Engineer: The target is a DUF1330 domain-containing protein from Bacteroidota: MAITLMVSIKVEDFAKWKAAFDAAASMREKMGIKILGIFQEVVDERSVSLISEYPSLEVAKAILASPEWEAAQQKAGVIGGFQVTYFNKVQ

The starting nanobody, numbered sequentially, is: EVQLVESGGGVVQPGGSLRLSCVASRIFSRYGWMAWYRQTPGNQRDWLATIYGFGVIFYADSVKGRFTVSRDNAKNTVYLQMNSLRPEDTALYYCRDSDGRYWGQGTLVTVSS

The two are predicted to dock like this:
Amino acid sequence: MAITLMVSIKVEDFAKWKAAFDAAASMREKMGIKILGIFQEVVDERSVSLISEYPSLEVAKAILASPEWEAAQQKAGVIGGFQVTYFNKVQ
Amino acid sequence: EVQLVESGGGVVQPGGSLRLSCVASRIFSRYGWMAWYRQTPGNQRDWLATIYGFGVIFYADSVKGRFTVSRDNAKNTVYLQMNSLRPEDTALYYCRDSDGRYWGQGTLVTVSS
């Protein structure tokens, strides 16, 4: 059953992060990840939130705990702020 | 708890090949993963490759093209095939899965003439 995630991060440079994020689109397709929205905080453009859909809670937890996900975050310039919330879609 | 045992390390010459094995005590989930790492003294463990139960594989840039991960579900074993080995590949090699909380003893690979 698909699960919705909100991931909030702080990046060192938005343009650098966005380029790395865009370059990973085919890998997200292979993992079954759909991006529903990408948002910047109104004052701090380096504070980024993503709303996405993963194939299941189990898959989401496995991916977010994986070493290649961690390596990708570091390479993209994620420097902190990481928060994850898992949602059931009600409407 | 899943226990993982690494084996297959040894001494090889530069340019040689070696296959490491990681044997699990139980079958891991289709959506779980198994990963290979290596470590030299005084340094952090470096991630090398991950294989997911559903078949997707990722490699670190440093080993892409030279190392290949494969899996034998009948034996609960994941392999790391290492080709074109270089002296800088000398390290203690570890495997870990998505459920594991402990590092094993690892298996030593030495690349020297």

Analyst: All structures and binding outcomes here are computed predictions, not measurements.

Engineer: In the binder's CDR2 loop, Tyr52 hydrogen-bonds to target Ser66 and Glu68 and rests against Met31 and Ile63, while Phe58 contacts target Met27, Met31 and Glu68. Is Y52F+F58L an improvement or a regression?

Analyst: A large predicted regression, with no reliable binding position. The variant loses both a hydrogen-bonding hydroxyl and an aromatic ring, and either could be responsible.

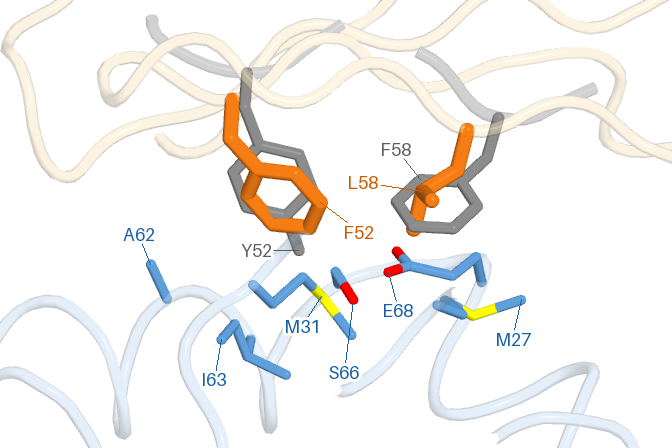
Y52F+F58L near target Met27, Met31, Ser66 and Glu68, with old side chains gray, new ones orange and target residues blue. Here and below, any dashes link polar atoms that lie close in one sampled model; some don't hold up in repeat predictions, and the text doesn't count them.

Engineer: Rate F58L alone, at that same contact with the target's methionines: helps, hurts, or neutral?

Analyst: It hurts badly in the prediction, leaving the complex unresolved. Leucine is still hydrophobic, but probably cannot cover both methionines as a broad, flat ring does.

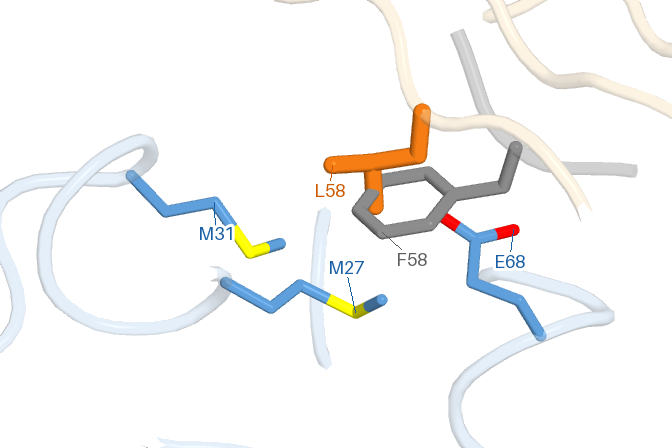
F58L beside target Met27, Met31 and Glu68.

Engineer: Y52V replaces the tyrosine bonded to target Ser66 and Glu68. Should it keep, gain or lose binding?

Analyst: It is expected to lose a great deal, and no dependable fit emerges. Valine is short and has no hydroxyl, so it likely sacrifices both packing and hydrogen bonds.

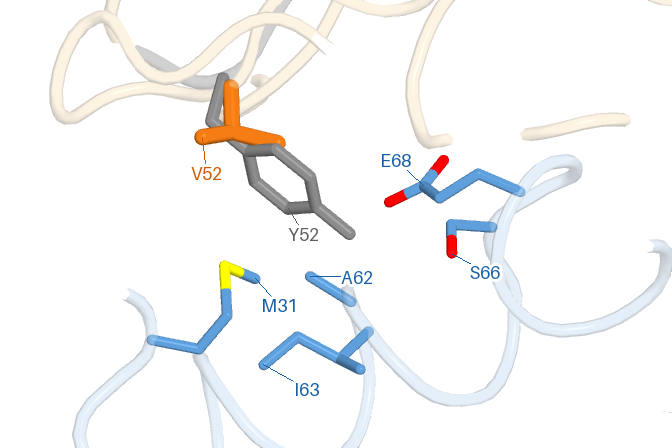
Y52V laid onto the earlier pose, near target Met31, Ile63, Ser66 and Glu68.

Engineer: Binder Tyr31, in CDR1, touches target Val59, and Thr50, in CDR2, hydrogen-bonds to target Glu68. If we make Y31W+T50Y, do we lose affinity?

Analyst: Yes, predicted affinity falls steeply, and the binder's placement becomes uncertain. Both side chains grow, so crowding is plausible, though I cannot say at which position.

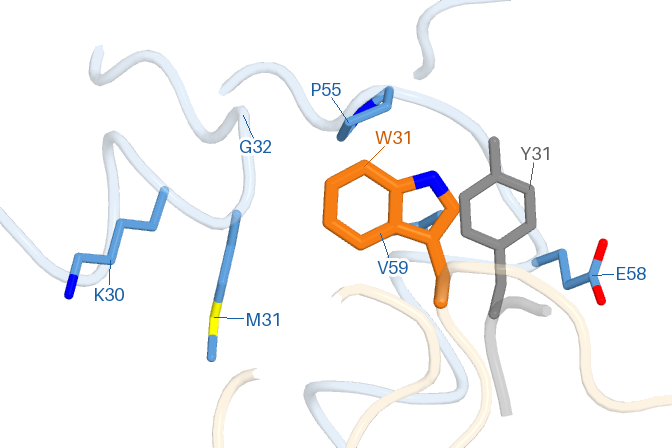
Y31W near target Met31, Glu58 and Val59.

Engineer: CDR2's Phe54 lies against target Met31, as does Phe58. Does F54R+F58Q favour or disfavour binding?

Analyst: It disfavours modelled binding, and the nanobody sits differently. Arg54 meets target Glu70, while Gln58 hydrogen-bonds to the backbone of target Val78 and touches Ile79. Two polar side chains probably suit the original methionine patch poorly.

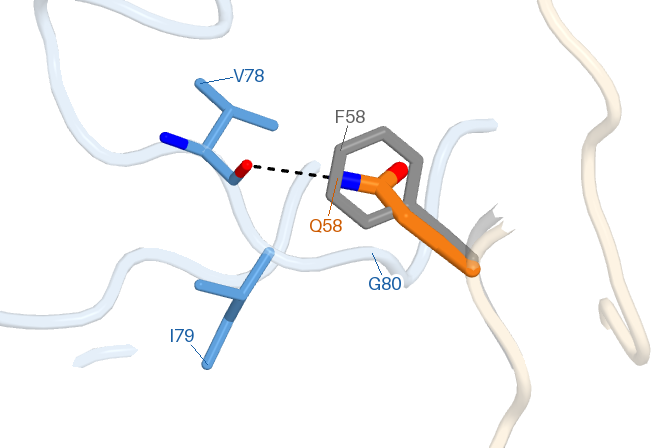
F58Q near target Val78, Ile79 and Gly80, with the old binder laid onto the new pose.

Engineer: In CDR1, Tyr31 contacts target Val59 and Ala35 just grazes target Pro67. Is Y31G+A35E a step forward or back?

Analyst: A long step back by prediction, with no convincing complex. Glycine gives up side-chain packing, and glutamate may bury a charge near the proline. Their effects are not separated.

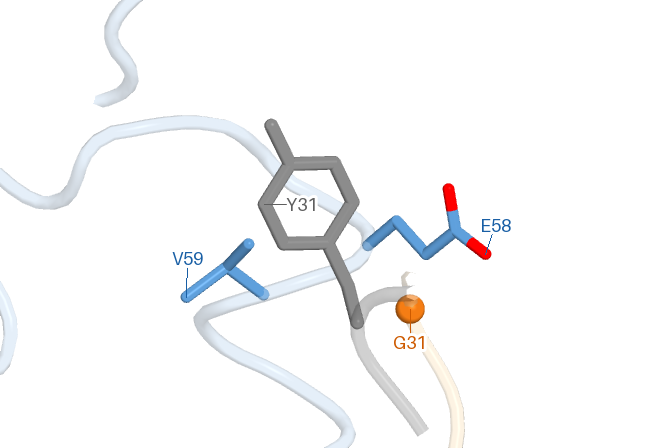
Y31G laid onto the earlier pose, near target Glu58 and Val59.

Engineer: CDR1's Ser29 has no lasting target contact, and Tyr31 leans on target Val59. How do you rate S29T+Y31F?

Analyst: Neutral in the prediction. Thr29 stays clear of the target and Phe31 still touches Val59, suggesting that this tyrosine's hydroxyl is dispensable.

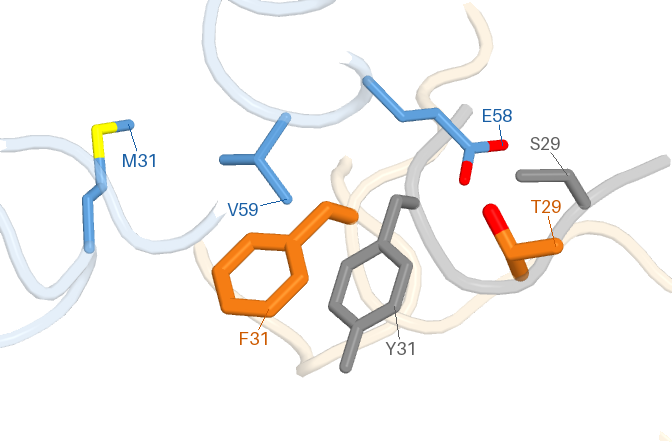
S29T+Y31F near target Met31, Glu58 and Val59.

Engineer: And S29G, at that same non-contacting serine: keep, gain or lose?

Analyst: It is expected to keep its binding. Gly29 makes no consistent contact either, so this side chain seems to contribute little. The starting sequence remains the best design so far.

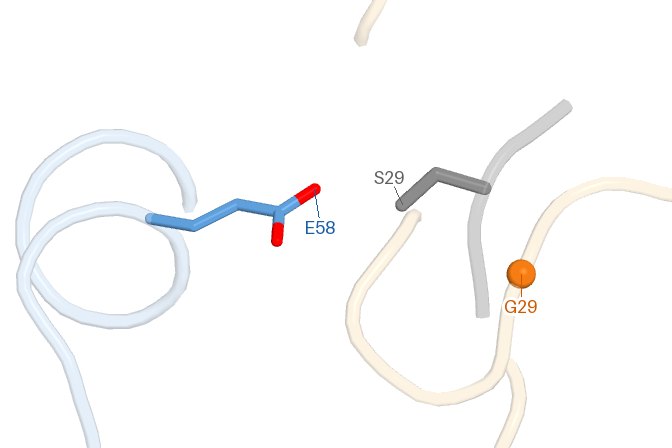
S29G near target Glu58.

Engineer: If we make Y31T, replacing the ring beside target Val59, do we lose affinity?

Analyst: No, predicted affinity rises, making this the best design so far. Thr31 keeps the contact with target Val59 and adds Glu58. A compact side chain with a methyl and a hydroxyl may suit this partly polar edge better than a ring.

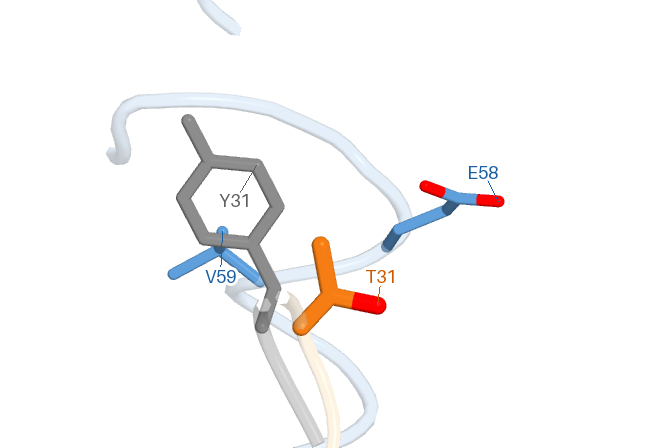
Y31T beside target Glu58 and Val59.

Engineer: With Y31T carried forward, comment on Y52E+F58I, which replaces the two aromatics contacting both target Met31 and Glu68.

Analyst: It strongly disfavours predicted binding, and the nanobody finds no clear seat. Both rings are gone, and Glu52 would put a negative charge near target Glu68, probably adding repulsion.

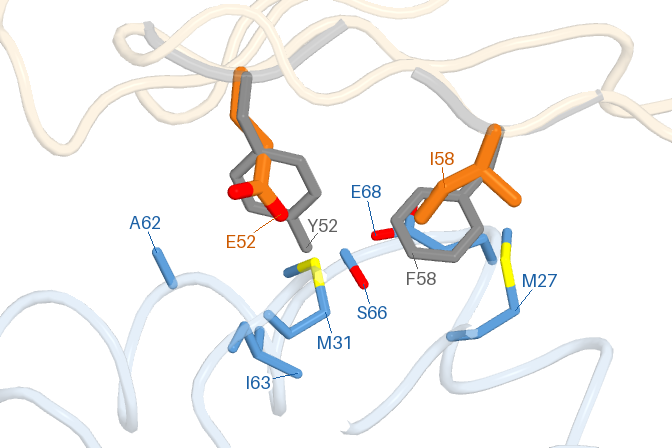
Y52E+F58I laid onto the earlier pose, near target Met27, Met31, Ser66 and Glu68.

Engineer: Binder Phe54 now touches target Met31 and Val59. Is F54I an improvement or a regression?

Analyst: Neither; it is predicted to perform on par, so Phe54 stays. Ile54 keeps the Met31 contact but not Val59. An aliphatic hydrophobic side chain appears sufficient here.

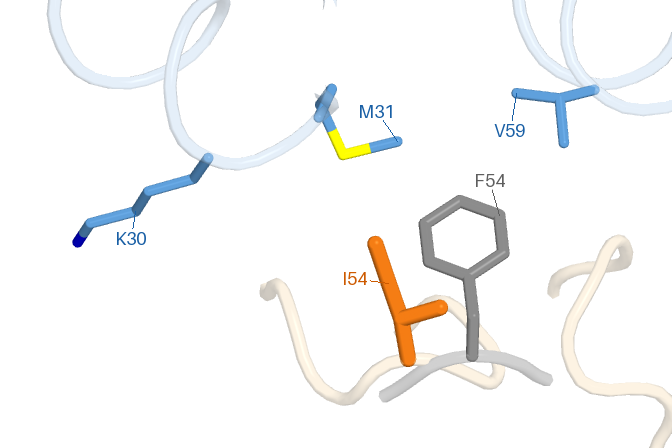
F54I near target Lys30, Met31 and Val59.

Engineer: Neither Phe28 in CDR1 nor Asp99 in CDR3 consistently touches the target. Does F28L+D99E help, hurt or do nothing?

Analyst: It helps in the prediction and joins Y31T in the best design so far. Neither new residue engages the target, so the contacts do not explain the gain, and neither replacement can be credited alone.

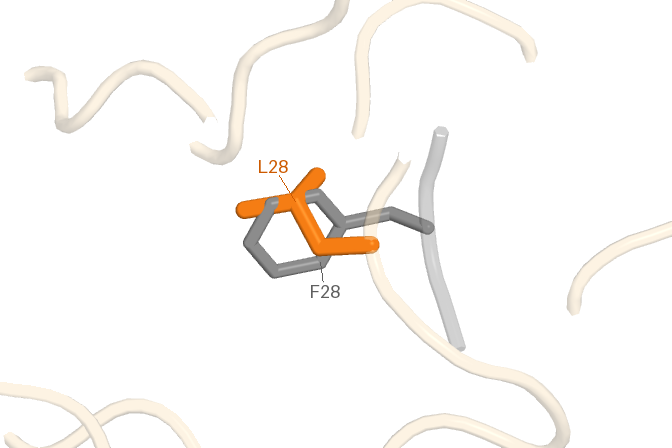
F28L, with no target residue close enough to draw.

Engineer: CDR1's Trp33 hydrogen-bonds to the backbone of target Ala62 and lies against Ala62, Ser66 and Pro67. Binder Tyr52 bonds to target Ser66 and Glu68. What is expected of W33F+Y52L?

Analyst: A severe loss of predicted binding, with no trustworthy orientation. Neither new side chain can hydrogen-bond, and both are smaller, so two likely anchors are weakened at once.

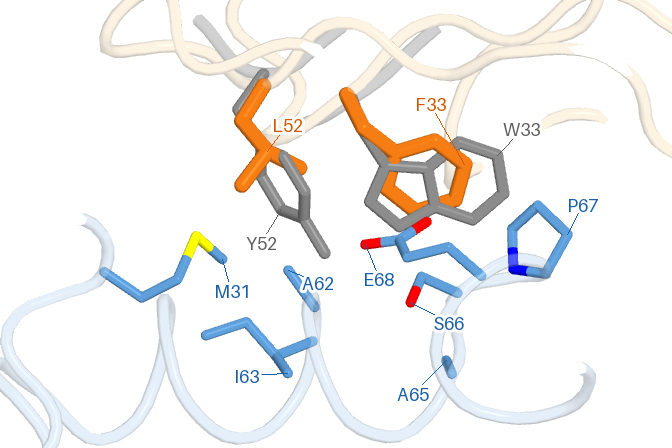
W33F+Y52L laid onto the earlier pose, near target Ala62, Ser66, Pro67 and Glu68.

Engineer: If we make F58Q alone, replacing the ring on target Met27, Met31 and Glu68, does affinity drop?

Analyst: Yes, sharply in the model, which cannot settle on a complex. Polar glutamine fails here just as nonpolar leucine does, suggesting that the ring's shape and area matter.

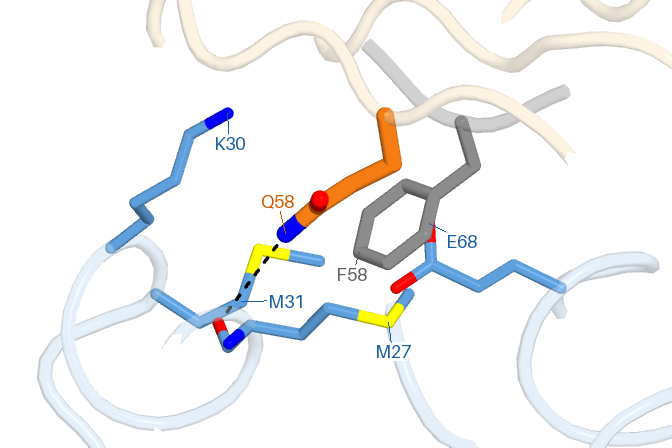
F58Q near target Met27, Lys30, Met31 and Glu68.

Engineer: Trp33 holds the backbone of target Ala62, and CDR2's Val56 contacts target Lys30 and Met31. Does W33H+V56I favour or disfavour binding?

Analyst: It heavily disfavours computed binding, leaving the arrangement in doubt. Histidine can donate a hydrogen bond but may lack tryptophan's reach and surface. The larger Ile56 could also contribute.

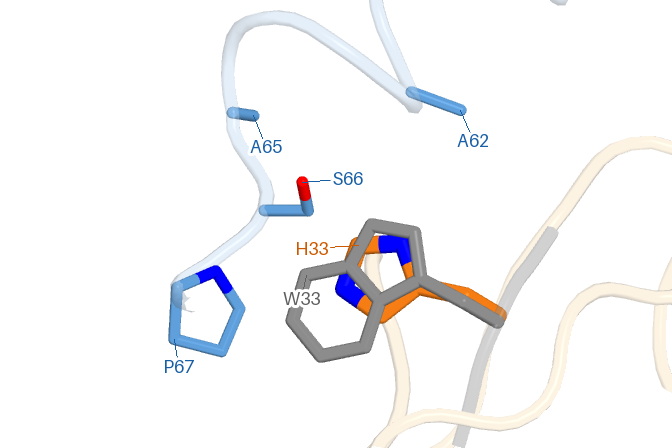
W33H near target Ala62, Ala65, Ser66 and Pro67.

Engineer: Val56 sits against target Lys30 and Met31, and neighbouring Ile57 only brushes target Met27. Is V56M+I57R an improvement or a regression?

Analyst: A large predicted regression, without a credible docking position. Methionine may crowd the contact, or arginine may disturb CDR2 or repel target Lys30. The pair does not distinguish these possibilities.

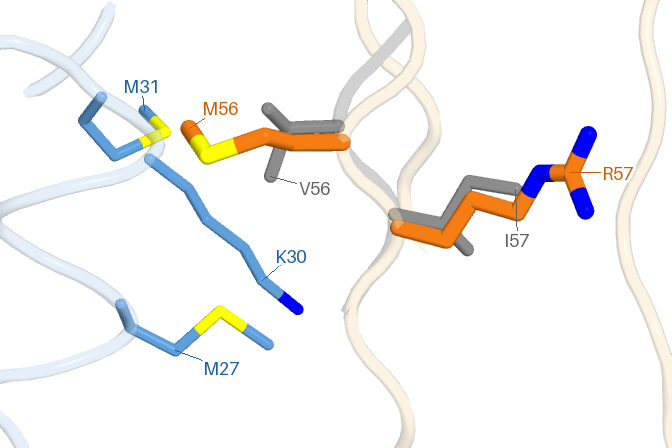
V56M+I57R laid onto the earlier pose, near target Met27, Lys30 and Met31.

Engineer: Thr31 touches target Val59, and Tyr52 hydrogen-bonds to target Ser66 and Glu68. How does T31L+Y52F rate?

Analyst: It hurts greatly in the prediction, and no binding mode stands out. I suspect the missing Tyr52 hydroxyl, since position 31 accepts several side chains, but Y52F is not isolated here either.

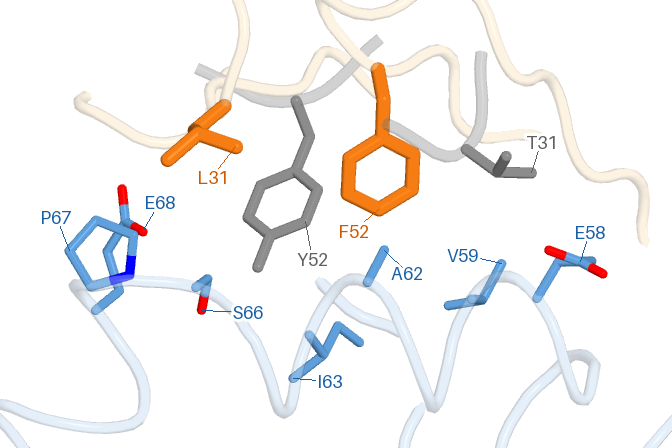
T31L+Y52F near target Glu58, Val59, Ser66 and Glu68.

Engineer: CDR1's Met34 makes no regular target contact, while Thr50 touches and hydrogen-bonds to target Glu68. Should M34T+T50N keep, gain or lose binding?

Analyst: It is expected to gain, and becomes the best design so far. Asn50 preserves both interactions with Glu68, and Thr34 stays off the target. Binder Trp33 also picks up target Ala65, and Phe54 picks up Val59. The loops may sit more snugly, though either replacement could be responsible.

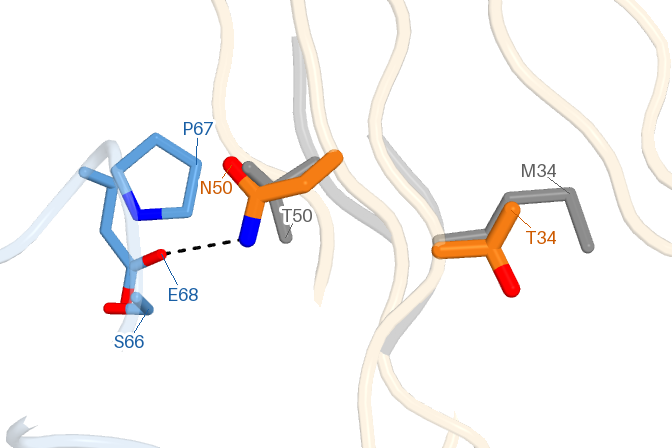
M34T+T50N near target Ser66, Pro67 and Glu68.

Engineer: Which design is best overall?

Analyst: The one carrying F28L+Y31T+M34T+T50N+D99E, which has a confidently modelled interface and is predicted to bind far better than the start: EVQLVESGGGVVQPGGSLRLSCVASRILSRTGWTAWYRQTPGNQRDWLANIYGFGVIFYADSVKGRFTVSRDNAKNTVYLQMNSLRPEDTALYYCRDSEGRYWGQGTLVTVSS

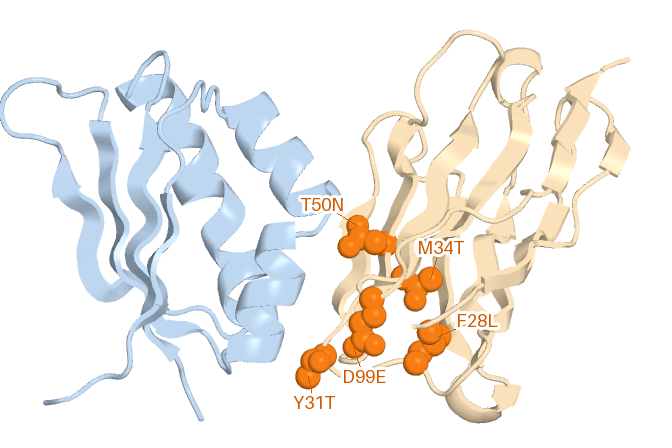
The whole final complex, with the target pale blue, the binder pale orange and side chains that differ from the start as orange spheres.

Engineer: What does this target want from a binder?

Analyst: The predictions favour aromatic cover for a mostly helical surface, held by hydrogen bonds. On the binder, that means phenylalanine at 58 over target Met27 and Met31, and tyrosine at 52 bonding to target Ser66 and Glu68. Single replacements support both. Tryptophan at 33, bonded to the target's Ala62 backbone, also looks important, though it is only changed alongside other positions.

Around that core, they favour a small hydrogen-bonding residue at binder position 50 for target Glu68, threonine at 31 beside target Glu58 and Val59, and a hydrophobic residue at 54 and valine at 56 against target Met31. The binder's framework supplies contacts that go untested: Tyr37 and Trp47 on target Pro67, and a salt bridge from Asp61 to target Lys75.

Binder position 29 appears forgiving. The predictions argue against shrinking the core aromatics or making the cover over the methionines polar. More tentatively, they disfavour bulk at 50 or 56 and negative charge near target Pro67 and Glu68.